Student: What are we starting from, and how does it sit?

Tutor: The target is a site-specific, adenine-specific DNA methyltransferase from Enterobacterales, and the binder is a 63-residue minibinder. All structures and binding changes here are computed predictions, with nothing measured in the lab.

Target: MKPILKWAGGKSRLMPRLRPFLPAAEYLVELFVGGASVFLNTDYSRYVLADINPDLINFYQAVVNAPDSVIRAALPLFSHGSSQCDYNRHRADFNHRHTSACIERAALFLYLNRHGYNGLCRYNLRGGLNVPYGRYKKPYFPAAEIRLFAEKVRDTHTRFVCLPFEETLAFHVDEHCAVYVDPPYFDCFTGYYIAPFQDEEHQALAYALTETHLRWDVPVVLSGSNTPKTHAAYRGFTFHYTHARYSIAARGASRGKAGEVIATLPVRQSHPLASKPHAFVAAEGLEVA

Starting binder: MLEEIEKIAKKYPDSEEEFREAMLEEYLKLAKRGASKKERREFLRIFLRLRFRLRRRRRRRRR

The predicted pose of the binder on its target:
Amino acid sequence: MKPILKWAGGKSRLMPRLRPFLPAAEYLVELFVGGASVFLNTDYSRYVLADINPDLINFYQAVVNAPDSVIRAALPLFSHGSSQCDYNRHRADFNHRHTSACIERAALFLYLNRHGYNGLCRYNLRGGLNVPYGRYKKPYFPAAEIRLFAEKVRDTHTRFVCLPFEETLAFHVDEHCAVYVDPPYFDCFTGYYIAPFQDEEHQALAYALTETHLRWDVPVVLSGSNTPKTHAAYRGFTFHYTHARYSIAARGASRGKAGEVIATLPVRQSHPLASKPHAFVAAEGLEVA
Amino acid sequence: MLEEIEKIAKKYPDSEEEFREAMLEEYLKLAKRGASKKERREFLRIFLRLRFRLRRRRRRRRR
């Protein structure tokens, strides 16, 4: 499935390499849902989708509760045409009316995502979205993606959670789930709603994931950049290397960029689902035939 | 803090799900009142200890 939103760090192209590491479980918990690429490209029976960004969670919740209302509210914004003047006005409206109805705010969030520079979701320290106009002539209007997303959420009884990762782990994880984690990468743009996601946050995340894993014997899968900082912060994890396709720069200074790494805390060998992929749990339910 | 958490645990002795949801509600109230990061983490530590013990008690009683 295609995502509704443009989102930095989307995993749609990486799913074939990521999927073999996603373990079997009754449900998947995502601590940093972002563009929801893993949700859209997996087949777990249930999901808990979390993010600290309340605008993102409000958007997804509005899409689920009233997909046609979100489409109706957003359509005029897209149909009016794309201009700097309109973008500035809509961004100011979004920033001024934090307490507006969730449908109208969701429509503005979608508009700003599709008309803003590179689909960035970036905030200043005062909580205002500060992404410049992207200068697109006719941005794509994702009506079909909205409807398909809402359908999958209903079919999987998906729960959205607007919480930091420590709270999500404490309240929404048990021995029946798997945990997927896609935090901001080391040595990349580290914007994360209002505050940056720096080395201290990675240390806290690694500790929280390890403690959760030990408490529940839950499998954890984390994606990150292949850098020494990633290896140091998550040193108790098992590392698996992946390579995205490289765009070879004409100048040699930019070549050889490190790829992505997948880091796992696998369940103990005595676990009933040890070494089984998530699709195998569904197939095991059909094995009796 | 511990006393309030234990009161909620007594309200839901047989349902971890109801205990968890009630505790989430109390946690969000605590955060809105401006509780420090240290206080919020202490709440979570106490909650997780009691949540885990409730789950183990349910397994024994089913046997």

The binder uses its second and third helices. Its R20, L24, Y27, L44 and F47 surround the target's F171, while its R51, F52 and R55 lie against the target's W216. Salt bridges link binder E21 to target R159, binder R41 to target E166, and binder R55 and R59 to the target's acidic loop at D174 and E175. Every swap is in the binder, and every residue numbered above 63 is the target's.

Student: What do E16K, Y27W and L48R do to predicted affinity in the first trial?

Tutor: They lower it sharply. W27 still touches E167 and F171 but lacks tyrosine's hydrogen bond to E167. R48 puts a positive charge beside R215, where leucine simply packed, and K16 only grazes E175. Salt bridges to E166 and D174 also disappear. The starting design remains the current lead.

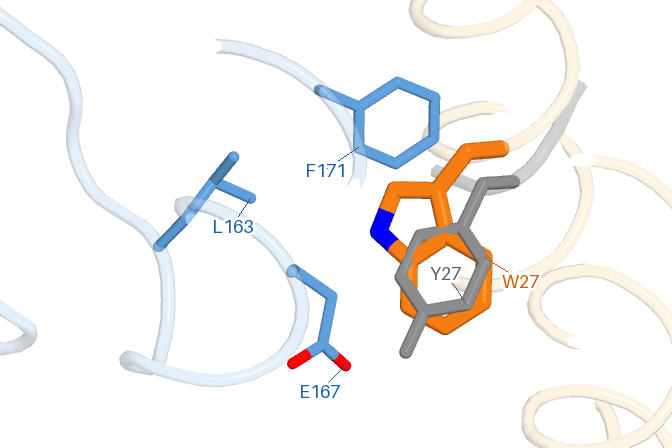
Y27W near target L163, E167 and F171, with the old side chain gray, the new one orange and target residues blue. Here and below, any dashes link polar atoms that lie close in one sampled model; the description keeps to bonds found in a majority of the models.

Student: Might a variant with L48V, R51K and F52K be expected to bind more poorly?

Tutor: No, it should bind better, and it becomes the current lead. In helix 3, V48 keeps leucine's contacts with A170 and R215 and adds W216. K51 preserves the hydrogen bonds to the backbone of A170 and V173. K52 still rests on W216 and adds a hydrogen bond to the R215 backbone, which phenylalanine's ring cannot make. Binder E17 also gains a salt bridge to R159. The three swaps arrive together, so none earns sole credit.

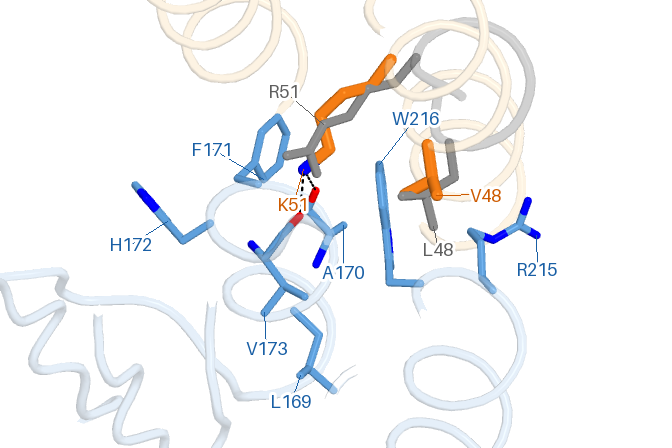
R51K and L48V beside target A170, V173, R215 and W216.

Student: Would I5L, R20M and F47Y be preferred over the current lead?

Tutor: No, neither design is predicted to bind better, so the lead stands. Position 5, in helix 1, has no stable target contact either way. M20 keeps arginine's packing on F171 and H172 without its charge near R159, and Y47 covers A170 and F171 as phenylalanine does. E21 loses its bridge to R159, perhaps offsetting any relief.

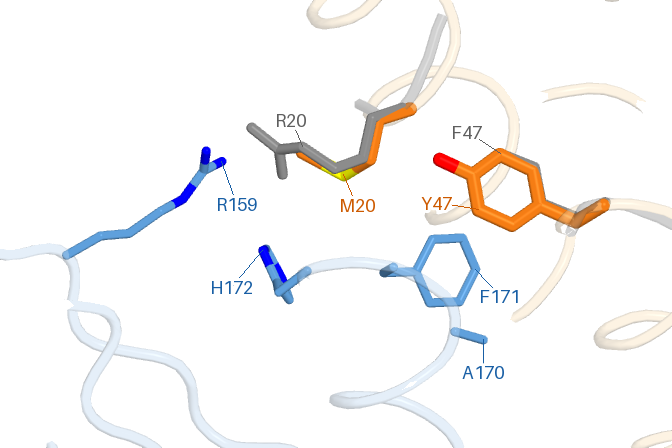
R20M and F47Y with target R159, A170, F171 and H172.

Student: Would M23W, L24M, L44N and R55K help or hurt?

Tutor: They hurt badly in the prediction. W23 gains packing on F171, and M24 keeps leucine's partners. But polar N44 gives up E166 and F171, hydrogen-bonding to E167 while Y27 loses its own bond there. K55 keeps the D174 bridge but loses E175 and H176. Removing a hydrophobic side chain from the cluster around F171 is one plausible cost.

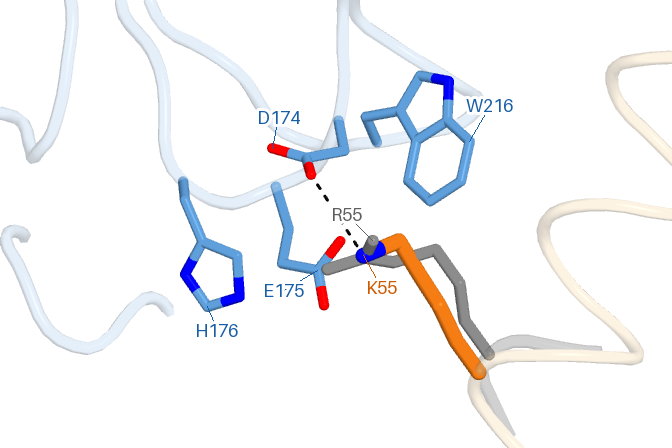
R55K near target D174, E175, H176 and W216.

Student: What do E17D, R20M, F47W and R59M do to modelled affinity?

Tutor: They lower it greatly. The shorter D17 no longer reaches R159, and uncharged M59 loses the bridge to E175. M20 now only brushes F171, although W47 keeps its packing and adds a hydrogen bond to the A170 backbone. R20M was tolerated earlier, so the lost bridges or the bulkier ring seem likelier causes.

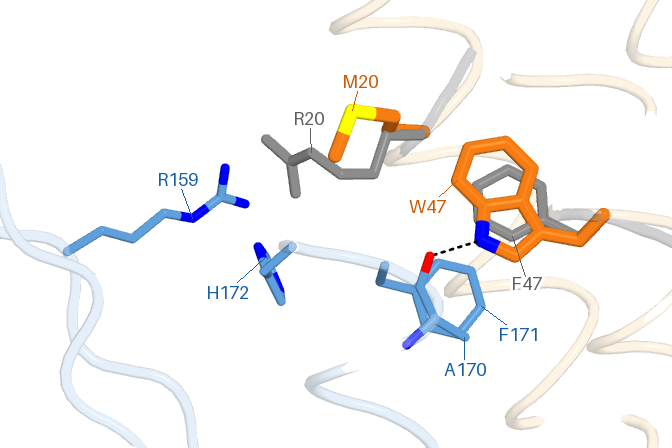
R20M and F47W among target R159, A170, F171 and H172.

Student: Might E16D, R20D, Y27F and F43Y be expected to weaken binding?

Tutor: Yes, much poorer binding is expected. The variant has no reliable placement on the target, so its contacts can't explain why. Chemically, F27 lacks the hydroxyl that bonds to E167, and D20 is much shorter than the arginine lying on F171 and H172. In the lead, E16 sits near the like-charged D174, and F43 only skims F171.

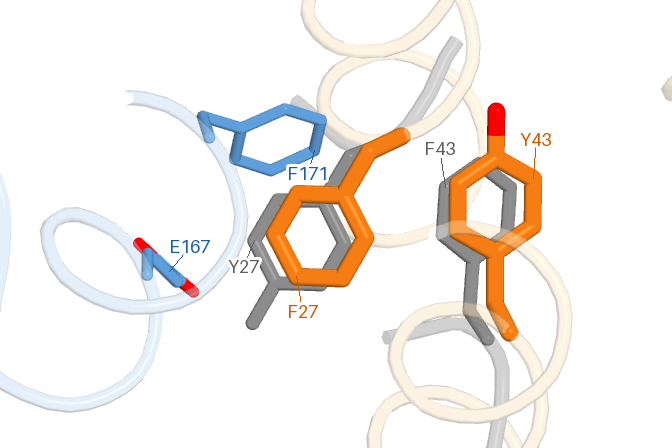
Y27F and F43Y beside target E167 and F171.

Student: Would R20D, V48W and K52W be preferred over the current lead?

Tutor: No, the lead is predicted to bind far better, and the variant's position is again uncertain. Two tryptophans may crowd the surface around R215 and W216, and replacing K52 removes the amine available to the R215 backbone. R20D also appeared in the previous trial, so it remains a suspect.

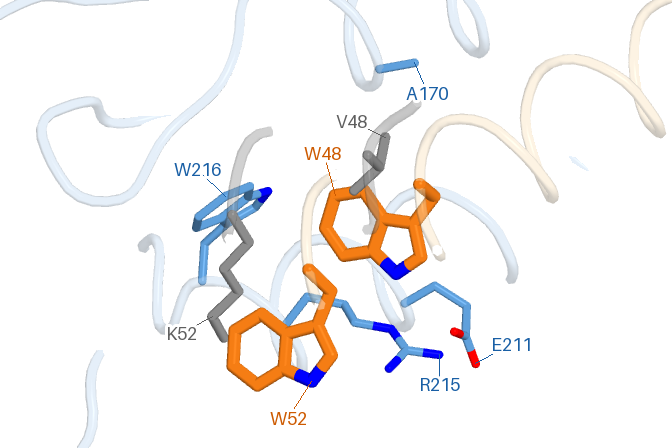
V48W and K52W near target A170, E211, R215 and W216.

Student: Would L24M, R41M, K51L and R59M help or hurt?

Tutor: They are predicted to hurt considerably. L51 still touches W216 but cannot donate hydrogen bonds to the backbone of A170 and V173. M41 merely packs against E166 instead of pairing with its charge, M59 lets go of E175, and M24 loses L163. Binder K37 picks up a bridge to E166, apparently too little compensation.

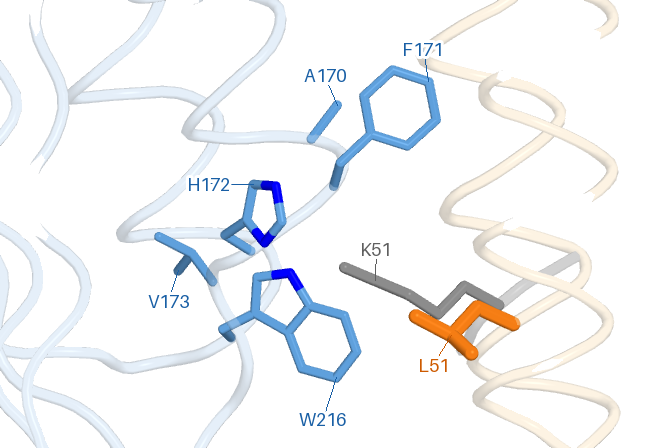
K51L with target A170, V173 and W216.

Student: What do L24R, R40L and F47M do to computed affinity?

Tutor: They lower it. R24 keeps the packing on L163 and F171 and even adds a bridge to E167, while M47 retains phenylalanine's partners. L40 loses only a faint touch on E167. Elsewhere, E21 loses R159 and binder R49 approaches the like-charged R215. Those shifts, or a charge beside the F171 ring, may outweigh the new bridge.

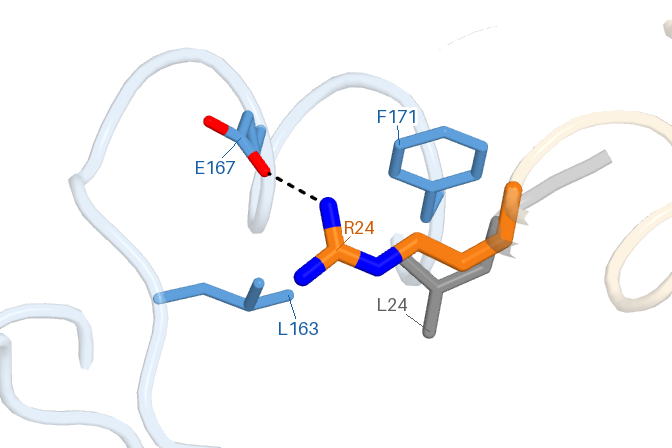
L24R beside target L163, E167 and F171.

Student: Might E21Q, V48H, K52R and R55K be expected to bind more poorly?

Tutor: Yes, poorer binding is expected. Neutral Q21 loses R159, R52 loses the hydrogen bond to the R215 backbone, and K55 keeps both acidic partners but drops H176. H48 gains hydrogen bonds to A170 and R215 yet leaves W216. L44 and F47 lose some packing too, suggesting that helix 3 sits less snugly.

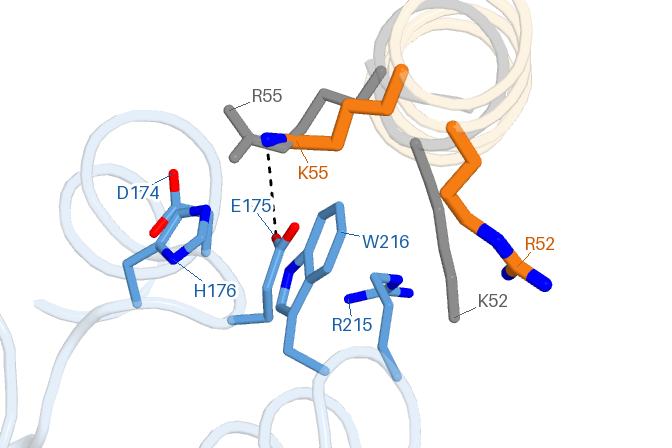
R55K and K52R near target D174, E175, R215 and W216.

Student: Would M23Y, L44W, V48W and R55Y be preferred over the current lead?

Tutor: No, the lead should bind far better. No trustworthy binding arrangement emerges for the variant. In the lead, L44 and V48 both fit against A170, so two large rings there might hold the helix away. Y55 also gives up the charge facing the acidic loop, and Y23 adds bulk near F171.

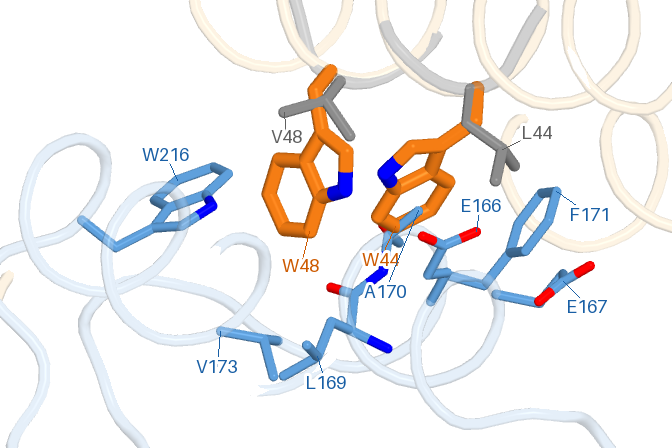
L44W and V48W, overlaid on the current lead's pose, near target E167, A170, F171 and W216.

Student: Would E17R, L24F, L44K and R55K help or hurt?

Tutor: They hurt severely in the model, leaving no dependable contacts to read. R17 reverses the charge that paired with R159, F24 enlarges a residue against L163 and F171, and K44 brings charge to the A170 and F171 patch. K55 shortens the reach toward the loop. Any of these could contribute.

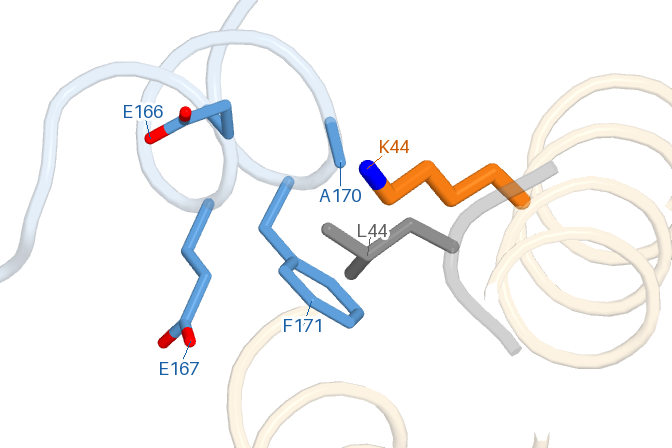
L44K with target E166, E167, A170 and F171.

Student: What do L24M, R40I, F43V and L44Y do to predicted affinity?

Tutor: They lower it steeply, and the model cannot place the variant with confidence. R40 and F43 are marginal contacts in the lead, whereas L24 and L44 pack directly on F171. Every variant replacing L44, whether with a polar, charged or aromatic residue, has fared far worse. That suggests leucine suits the spot, though it never changes alone.

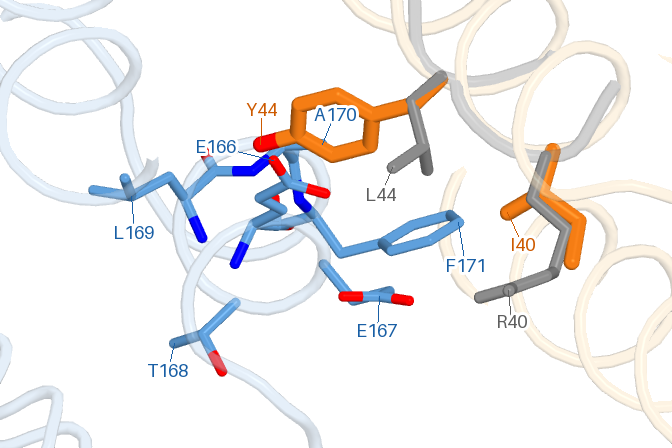
L44Y and R40I, superimposed on the current lead's pose, near target E166, E167, A170 and F171.

Student: Might E17G, K51H and R55S be expected to weaken binding?

Tutor: Yes, much weaker binding is expected. G17 loses the bridge to R159. H51 stays on W216 but, like leucine earlier, misses the backbone of A170 and V173. S55 keeps only W216, giving up D174, E175 and H176, and L24 slips off L163.

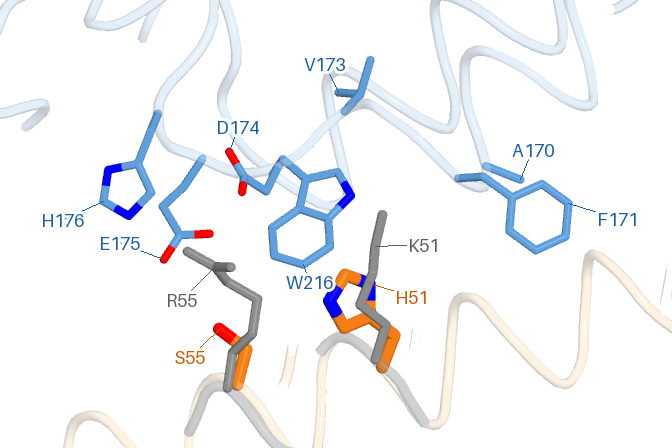
R55S and K51H near target A170, V173, D174, E175 and W216.

Student: Would E16P, M23S, R55S and R63Q be preferred over the current lead?

Tutor: Yes, this variant is predicted to bind better and takes the lead. P16 removes a negative charge near D174, which may ease repulsion. S55 trades arginine's loop contacts and W216 packing for a hydrogen bond to E175. S23 only grazes F171, as methionine did, and position 63 stays out of contact. Since R55S appears in both trials, the previous drop more likely reflects E17G, K51H or the combination.

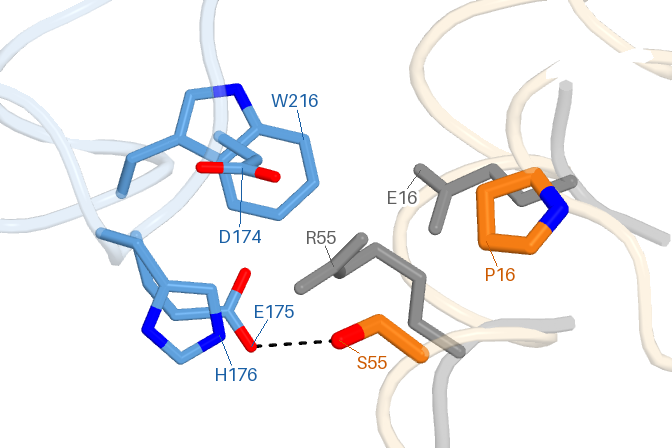
R55S and E16P beside target D174, E175, H176 and W216.

Student: Which design comes out best overall?

Tutor: That last one, carrying L48V, R51K and F52K plus E16P, M23S, R55S and R63Q. Its interface is modelled with confidence, and it is predicted to bind far better than the start.

Final binder: MLEEIEKIAKKYPDSPEEFREASLEEYLKLAKRGASKKERREFLRIFVRLKKRLSRRRRRRRQ

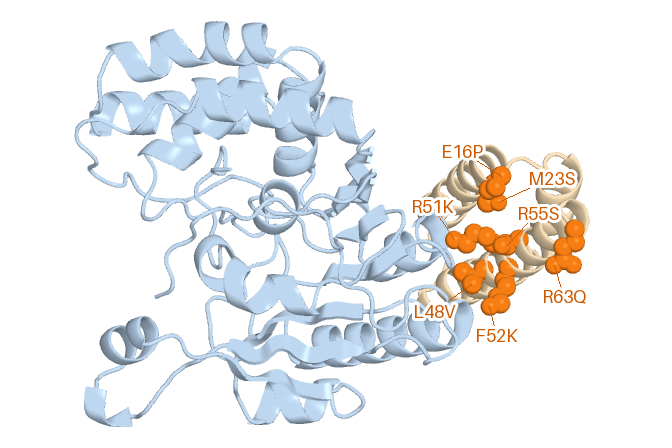
The whole final complex, with the target pale blue, the binder pale orange and side chains that differ from the start as orange spheres.

Student: So what does this target want from a binder?

Tutor: The predictions favor a hydrophobic cluster around the target's F171 and A170, built from binder L24, L44, F47 and a compact V48, with Y27 also hydrogen-bonding to E167. They favor long hydrogen-bond donors, here lysines, at 51 and 52, lying on W216 and reaching the target's backbone. Around the rim, they favor glutamates at 17 and 21 facing R159, and arginines at 41 and 59 facing E166 and E175. Position 55 can be a small serine.

Because the swaps come in groups, the cautions are inferences: avoid bulky rings or charges at 44 and 48, aspartate at 20, and side chains at 27 or 51 that give up their hydrogen bonds.